Nanobody substitutions against a helical coiled-coil surface

A helical surface rich in charged and polar side chains poses a chemical problem: these groups are already well solvated, and a binder must replace the water it displaces. The target here, a coiled coil domain-containing protein from Gammaproteobacteria, presented such a surface, with acids, lysines and amides interspersed among hydrophobic residues.

Target sequence: MSKSRDQMVAAIKAQLDETNEMLDDLEKKASKASSDAQAKYEEQIAKLQKQSEEVQTKLTEMAKAGEESWRELLAEAEKMRDAFIHSINYFRSQL

Starting nanobody (VHH): QVQLVESGGGVVQTGDSLMLSCTVSGHVSSTSYMGWFRQTPRKQREFVAAISYSGRITIYGNSVKGRFTVSRDNAKNMVYLRMNSLKPEDTAVYFCAVIRLIYDPDEALENVKYWGQGTQVTVSS

The predicted pose of the binder on its target:
């Protein structure tokens, strides 16, 4: 049971790490953009940063949860992760 | 090209407070944590504290919880560690670090991306 929780936490962390690298790439691209484009990117990046932190918070809750509750937290974390990934991909498509 | 430079270390007495600072230069991802580790001779570096980019999420090692406070000032590119109620056991070299996402202090060390040079803190009895 705790092994299964640890495996799921590790899987979500790996996906979050990958998605955060995409966000880092967007931050670097935004820092090199013209001053006209930077304000637009800053607003979008701030929203993505908030989404990333929401997933991080849920992952921390799941890692601390007991056997009865971690599966419910897993479902929430997966939804938040999917929303974050979708938001990153959408923003990348607009560049 | 990330550089982390700690300052504020020194010699203090048991029960004193001390604040460490870390100056951050270069690009650090806003999804990374900034944090503090400490090390005594012949031991692995021990996780002390970490803080998210927004400051909303803080994580503390069990041995310092309630006594130490991590904070940051993004406008100044600074990270701080306020250490209250210092004990001789807190004597160590303290390192600032950039840490990939962590959810558990036990995973912090393997997620460090960049290390600072370290600053010595010595707590006398």

Numbering is sequential along each chain and follows no antibody scheme. All structures and effects on binding were computed, not measured. Each variant was made from the baseline, the best design up to that point, and compared with it.

1. Arg100Pro was predicted to weaken binding. In CDR3, Arg100 had rested against the target's Asp17. Proline removes the positive charge and constrains the backbone, either of which could have mattered, but the variant's pose was too uncertain to interpret. The baseline was retained.

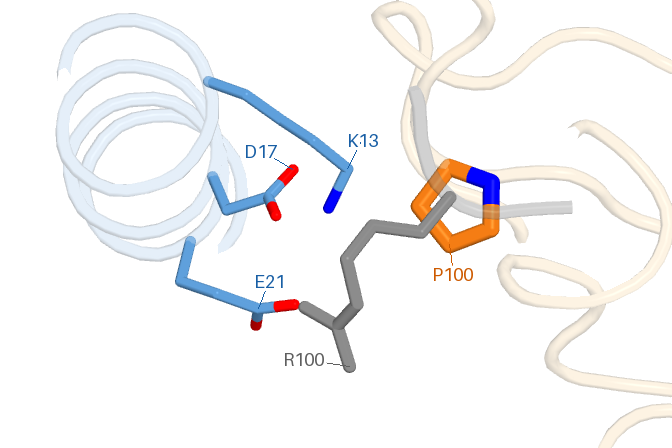
Arg100Pro near the target's Lys13, Asp17 and Glu21, with the old side chain gray, the new one orange and target residues blue. The close-ups each come from a single predicted structure, whose polar contacts are dashed; the text goes by what most predictions agree on, which may be fewer bonds.

2. The Glu107Asp substitution left predicted affinity about the same. Neither acid made a consistent target contact from this CDR3 position, so shortening the side chain probably had little to disturb. It was not adopted.

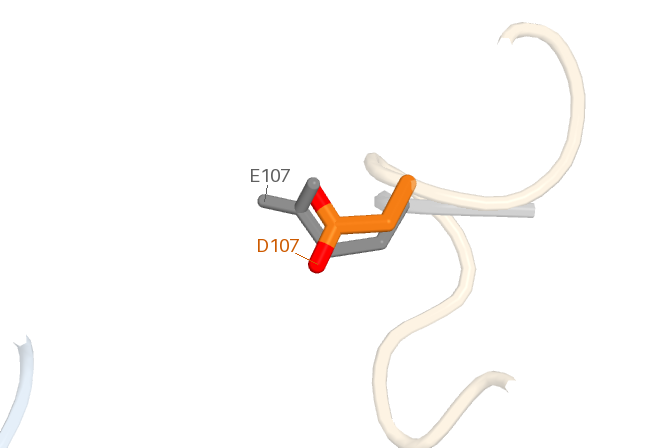
Glu107Asp, with no target residue close enough to be drawn.

3. Following Tyr33Met, the nanobody was expected to bind more tightly. The CDR1 tyrosine had hydrogen-bonded to the target's Gln56, which methionine only grazed. However, the binder's Ile102 gained a backbone hydrogen bond to that glutamine, and its Ile57 settled against the target's Glu53. A slimmer, flexible side chain may have let the neighbouring loops approach. This became the baseline.

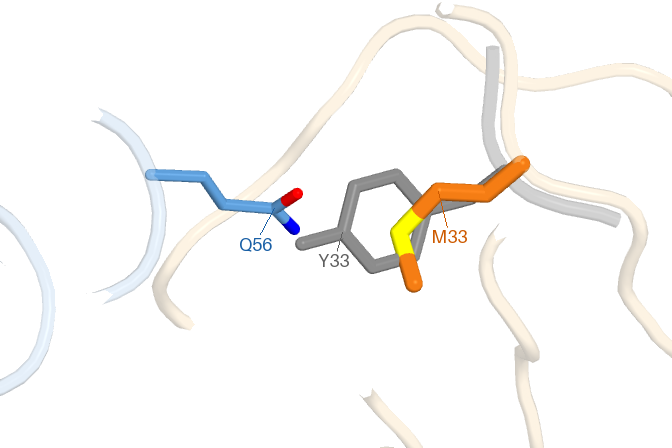
Tyr33Met beside the target's Gln56.

4. Introducing Leu101Ser improved predicted binding. Both residues at this CDR3 position made a backbone hydrogen bond to the target's Lys13 and lay against its Gln56, so the contacts did not explain the gain. A small polar side chain may simply have fitted this partly polar spot better. Ser101 was carried forward alongside Met33.

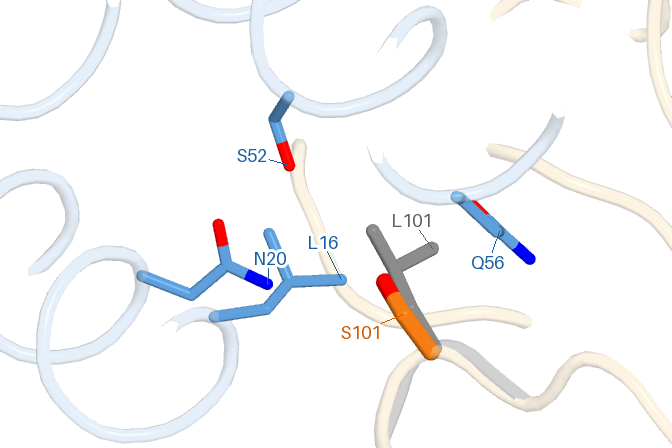
Leu101Ser among the target's Leu16, Asn20, Ser52 and Gln56.

5. Ile102Thr was predicted to weaken binding greatly. This CDR3 residue lost its backbone hydrogen bond to the target's Gln56, and the binder's Ile57 also left that glutamine. The binder's Tyr103 gave up the target's Val9 and gained contact with Gln56. Threonine has the same backbone groups as isoleucine, so the loss suggested a shift of the loop in this setting. The baseline stood.

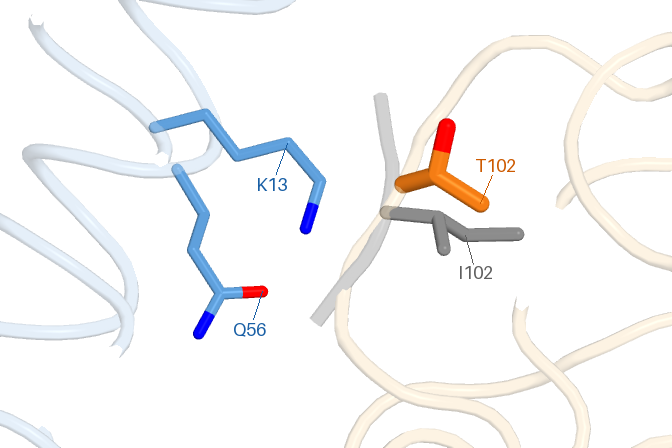
Ile102Thr with the target's Lys13 and Gln56.

6. The Tyr53Arg substitution made little difference to modelled affinity. The CDR2 tyrosine had only brushed the target's Gln49 and Glu53, and arginine found no stable partner. The binder's Ser30 lost its backbone hydrogen bonds to the target's Glu27 and Gln49 but gained a side-chain bond to the latter. The variant was not kept.

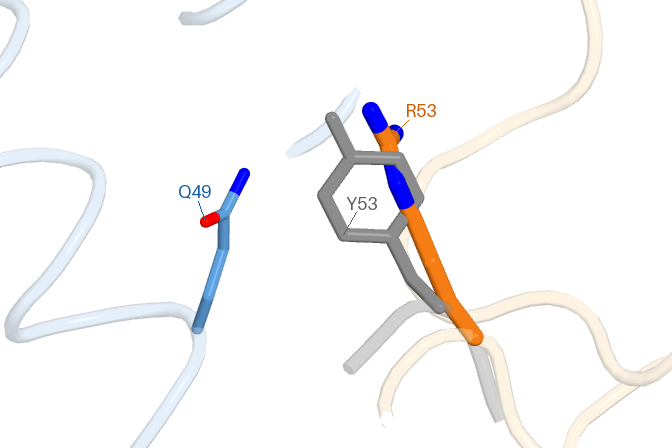
Tyr53Arg near the target's Gln49.

7. Following Thr31Leu, the nanobody was expected to bind far less tightly. In CDR1, leucine preserved threonine's packing against the target's Asn20 and Leu23 and also reached its Gln49, while the binder's Ser30 lost its backbone bond to that glutamine. That bond had been dispensable in variant 6, so crowding or loss of the threonine hydroxyl seemed a likelier cause. Thr31 stayed.

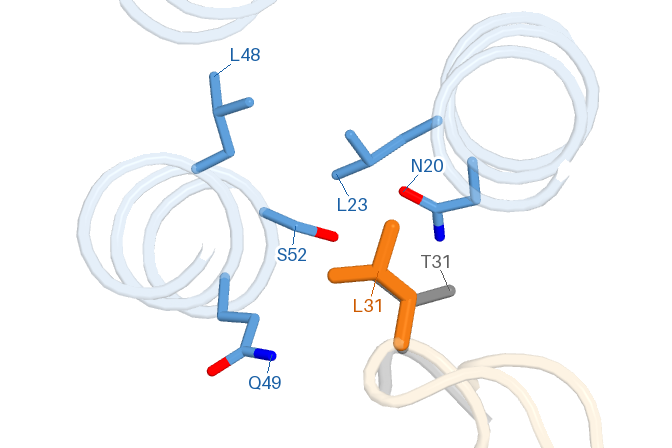
Thr31Leu among the target's Asn20, Leu23, Leu48, Gln49 and Ser52.

8. Introducing Ser30Arg/Ser101Asp brought a large decline in predicted binding. In CDR1, Arg30 replaced serine's hydrogen bonds to the target's Glu27 and Gln49 with salt bridges to its Glu27 and Glu42 and packing on its Ile45. Asp101 kept serine's contacts, but the binder's Asn111 lost its hydrogen bond to the target's Lys13. An acid near the target's Asp17 may have been costly, although the two effects could not be separated. Both were discarded.

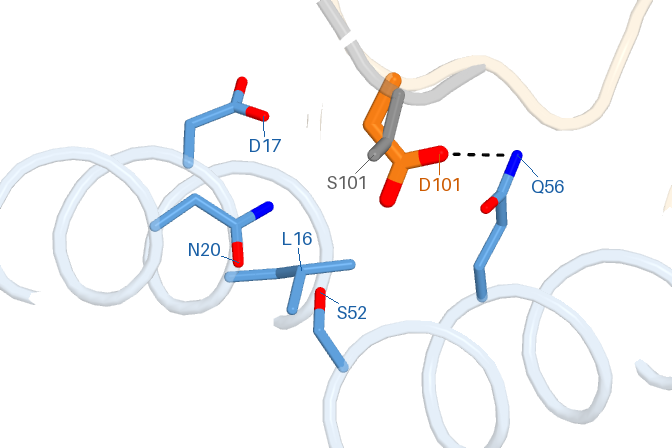
Ser101Asp with the target's Leu16, Asp17, Asn20, Ser52 and Gln56.

9. Ser30Pro was predicted to weaken binding sharply. Proline still lay against the target's Glu27 and Gln49 but hydrogen-bonded to neither, and the binder's His27 lost contact with the target's Lys28. Lacking both a hydroxyl and a backbone NH, proline was presumably a poor partner for this polar patch. Ser30 was retained.

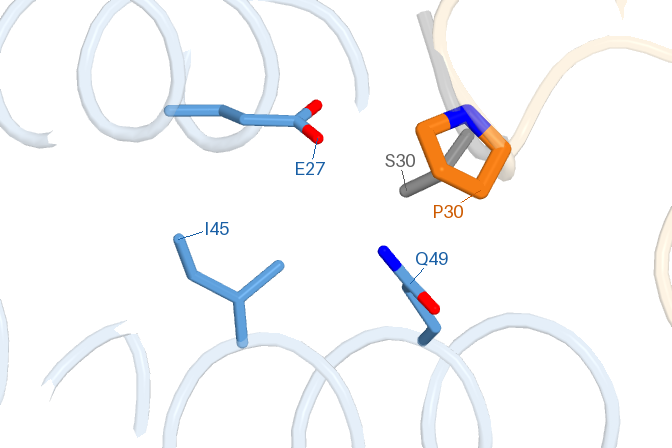
Ser30Pro beside the target's Glu27, Ile45 and Gln49.

10. The Arg56Asn/Ser101Tyr pair severely compromised predicted affinity. The binder's position 56, in CDR2, touched the target only lightly with either residue. Tyr101 hydrogen-bonded to the target's Thr60 and Gln56 backbone but gave up the backbone bond to its Lys13. The Ile102 and Ile57 contacts gained in variant 3 also disappeared. The bulky ring may have displaced CDR3, though neither substitution was tested alone. The baseline was unchanged.

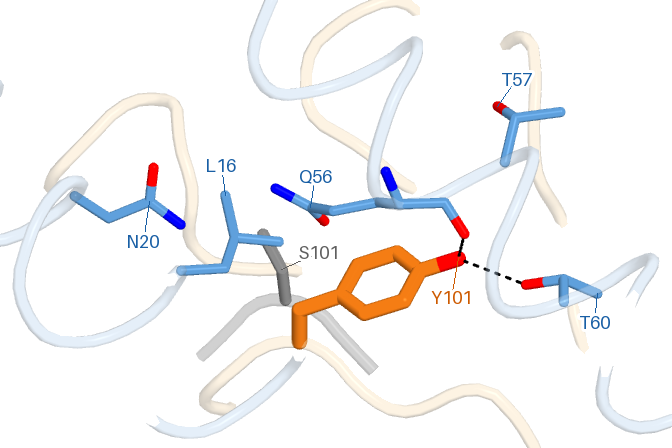
Ser101Tyr with the target's Leu16, Asn20, Gln56, Thr57 and Thr60.

11. Following Ser52Arg, the nanobody was expected to bind much less tightly. The CDR2 serine had hydrogen-bonded to the target's Glu53. Arginine offered a complementary charge but may have been too long for the space; with no reliable pose, this remained conjecture. Serine was kept.

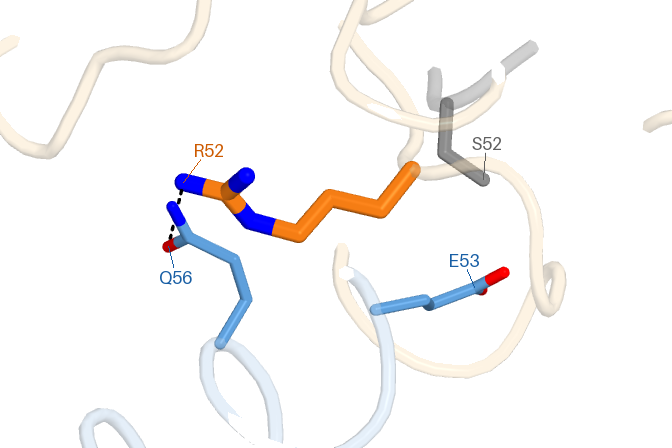
Ser52Arg near the target's Glu53 and Gln56.

12. Introducing Ile57Asp caused a steep fall in predicted binding. The CDR2 isoleucine had packed against the target's Glu53 and Gln56. Aspartate hydrogen-bonded to the target's Thr57 but placed a negative charge close to Glu53, which lost its bond with the binder's Ser52. The binder's Tyr103 also left the target's Leu59. Repulsion and lost packing probably outweighed the new bond, and Ile57 stayed.

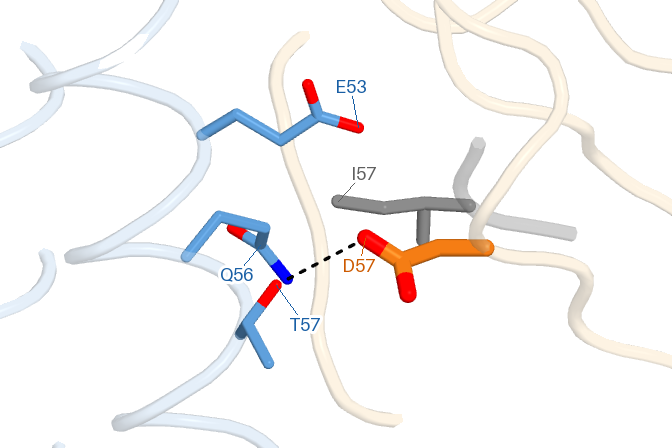
Ile57Asp beside the target's Glu53, Gln56 and Thr57.

13. Tyr53Arg/Asn111Asp was predicted to strengthen binding. Arg53 only skimmed the target's Glu53. In CDR3, Asp111 turned asparagine's hydrogen bond with the target's Lys13 into a salt bridge, despite lying near its Asp17. The binder's Ser101 added a side-chain bond to Lys13, and its Arg100 packed against Asp17. Since Tyr53Arg alone had been neutral on this baseline, Asn111Asp probably supplied the gain. Both substitutions entered the baseline.

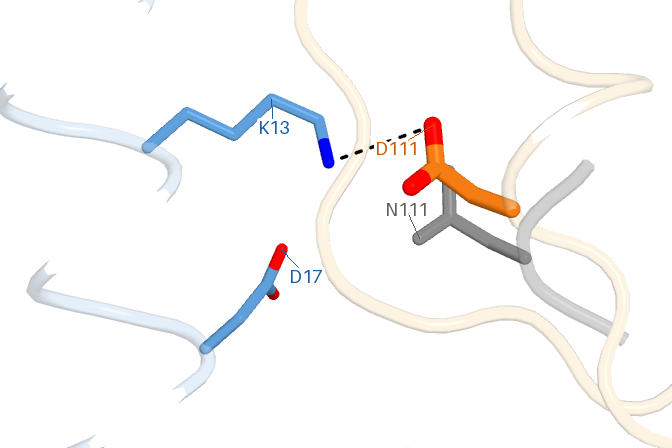
Asn111Asp with the target's Lys13 and Asp17.

14. The Ser52Asn/Ile102Thr pair left modelled affinity essentially unchanged. Asn52 maintained the hydrogen bond to the target's Glu53, and Thr102 held the backbone bond to its Gln56. The binder's Ser101 exchanged the target's Lys13 and Leu16 for its Asn20 and Gln56. The contrast with variant 5 suggested that threonine's effect depended on the surrounding sequence and on whether the backbone bond survived. The pair was not adopted.

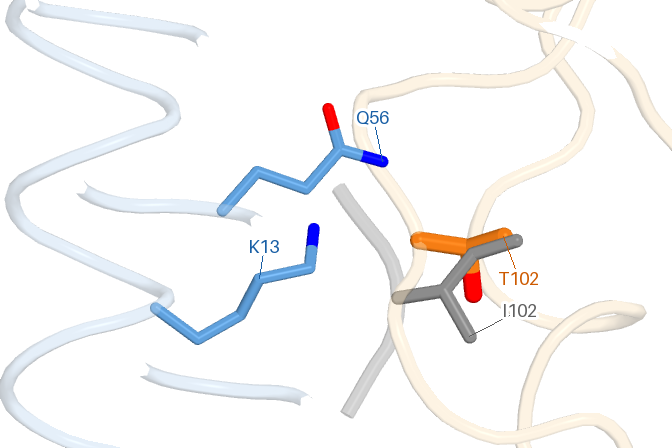
Ile102Thr with the target's Lys13 and Gln56.

15. Following Ser52Glu/Ile59Tyr, the nanobody was expected to bind far less tightly. In CDR2, Glu52 replaced a hydrogen bond to the target's Glu53 with a close approach of like charges. Tyr59 packed against and hydrogen-bonded to the target's Thr60, which isoleucine had only grazed. Meanwhile, the binder's Ile57 lost its packing and its Ser101 lost the backbone bond to the target's Lys13. Repulsion was a plausible cause, but tyrosine's role was unresolved. Neither was kept.

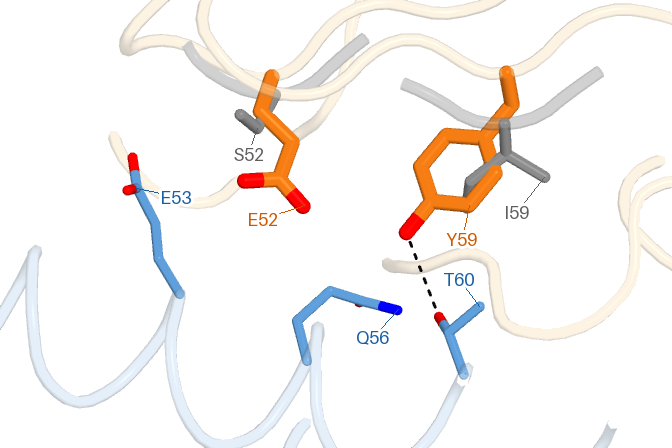
Ser52Glu/Ile59Tyr with the target's Glu53, Gln56 and Thr60.

16. Introducing Glu107Asp into the current baseline produced no appreciable shift in predicted binding. Again, neither CDR3 side chain engaged the target consistently, and the baseline stood.

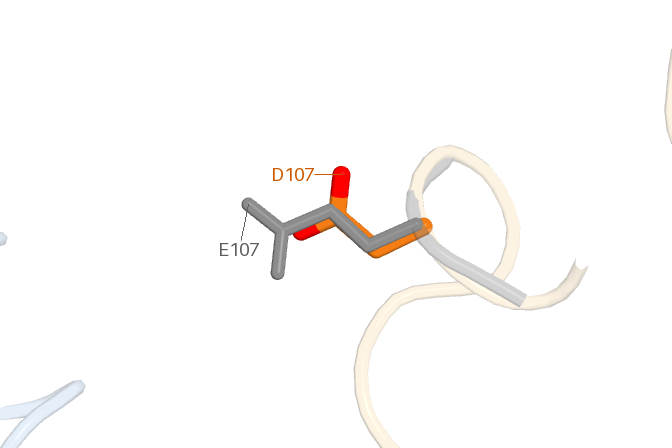
Glu107Asp, with no target residue near enough to be shown.

The best design was variant 13, carrying Tyr33Met/Tyr53Arg/Leu101Ser/Asn111Asp. It was predicted to bind far better than the starting nanobody, and its interface was modelled with confidence.

Final sequence: QVQLVESGGGVVQTGDSLMLSCTVSGHVSSTSMMGWFRQTPRKQREFVAAISRSGRITIYGNSVKGRFTVSRDNAKNMVYLRMNSLKPEDTAVYFCAVIRSIYDPDEALEDVKYWGQGTQVTVSS

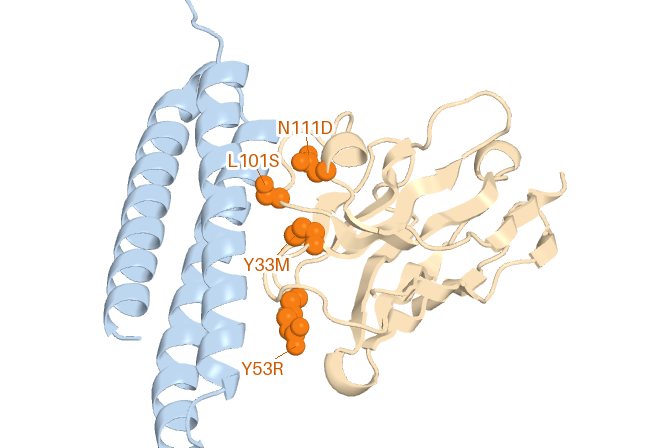
The final complex, with the target pale blue, the binder pale orange and side chains differing from the start shown as orange spheres.

The predictions favored compact polar residues at the closest contacts. In CDR1, the binder's Ser30 hydrogen-bonded to the target's Glu27 and Gln49, and Thr31 sat against the target's Asn20. The binder's His27 bonded to the target's Asp24, and flexible Met33 was preferred to tyrosine beside the target's Gln56. In CDR2, the target's Glu53 drew hydrogen bonds from Ser52 and Ser54, a salt bridge from Arg56 and nonpolar packing from Ile57.

In CDR3, the predictions favored a small Ser101 bonding to the target's Lys13 and Asp17, Arg100 beside that aspartate, an acid at binder position 111 for the lysine, and a position 102 backbone able to reach the target's Gln56. Two untested residues completed the interface: Tyr103 covered the target's Val9, Leu59, Met62 and Ala63, and Lys113 paired with its Glu21.

The predictions disfavored proline at binder positions 30 and 100, leucine at 31, arginine at 52 and an acid at 57. Paired substitutions also cast doubt on arginine at 30, an acid at 52, and aspartate or tyrosine at 101. Added contacts offered no assurance of better predicted binding when they brought extra bulk or a negative charge facing the target's Glu53.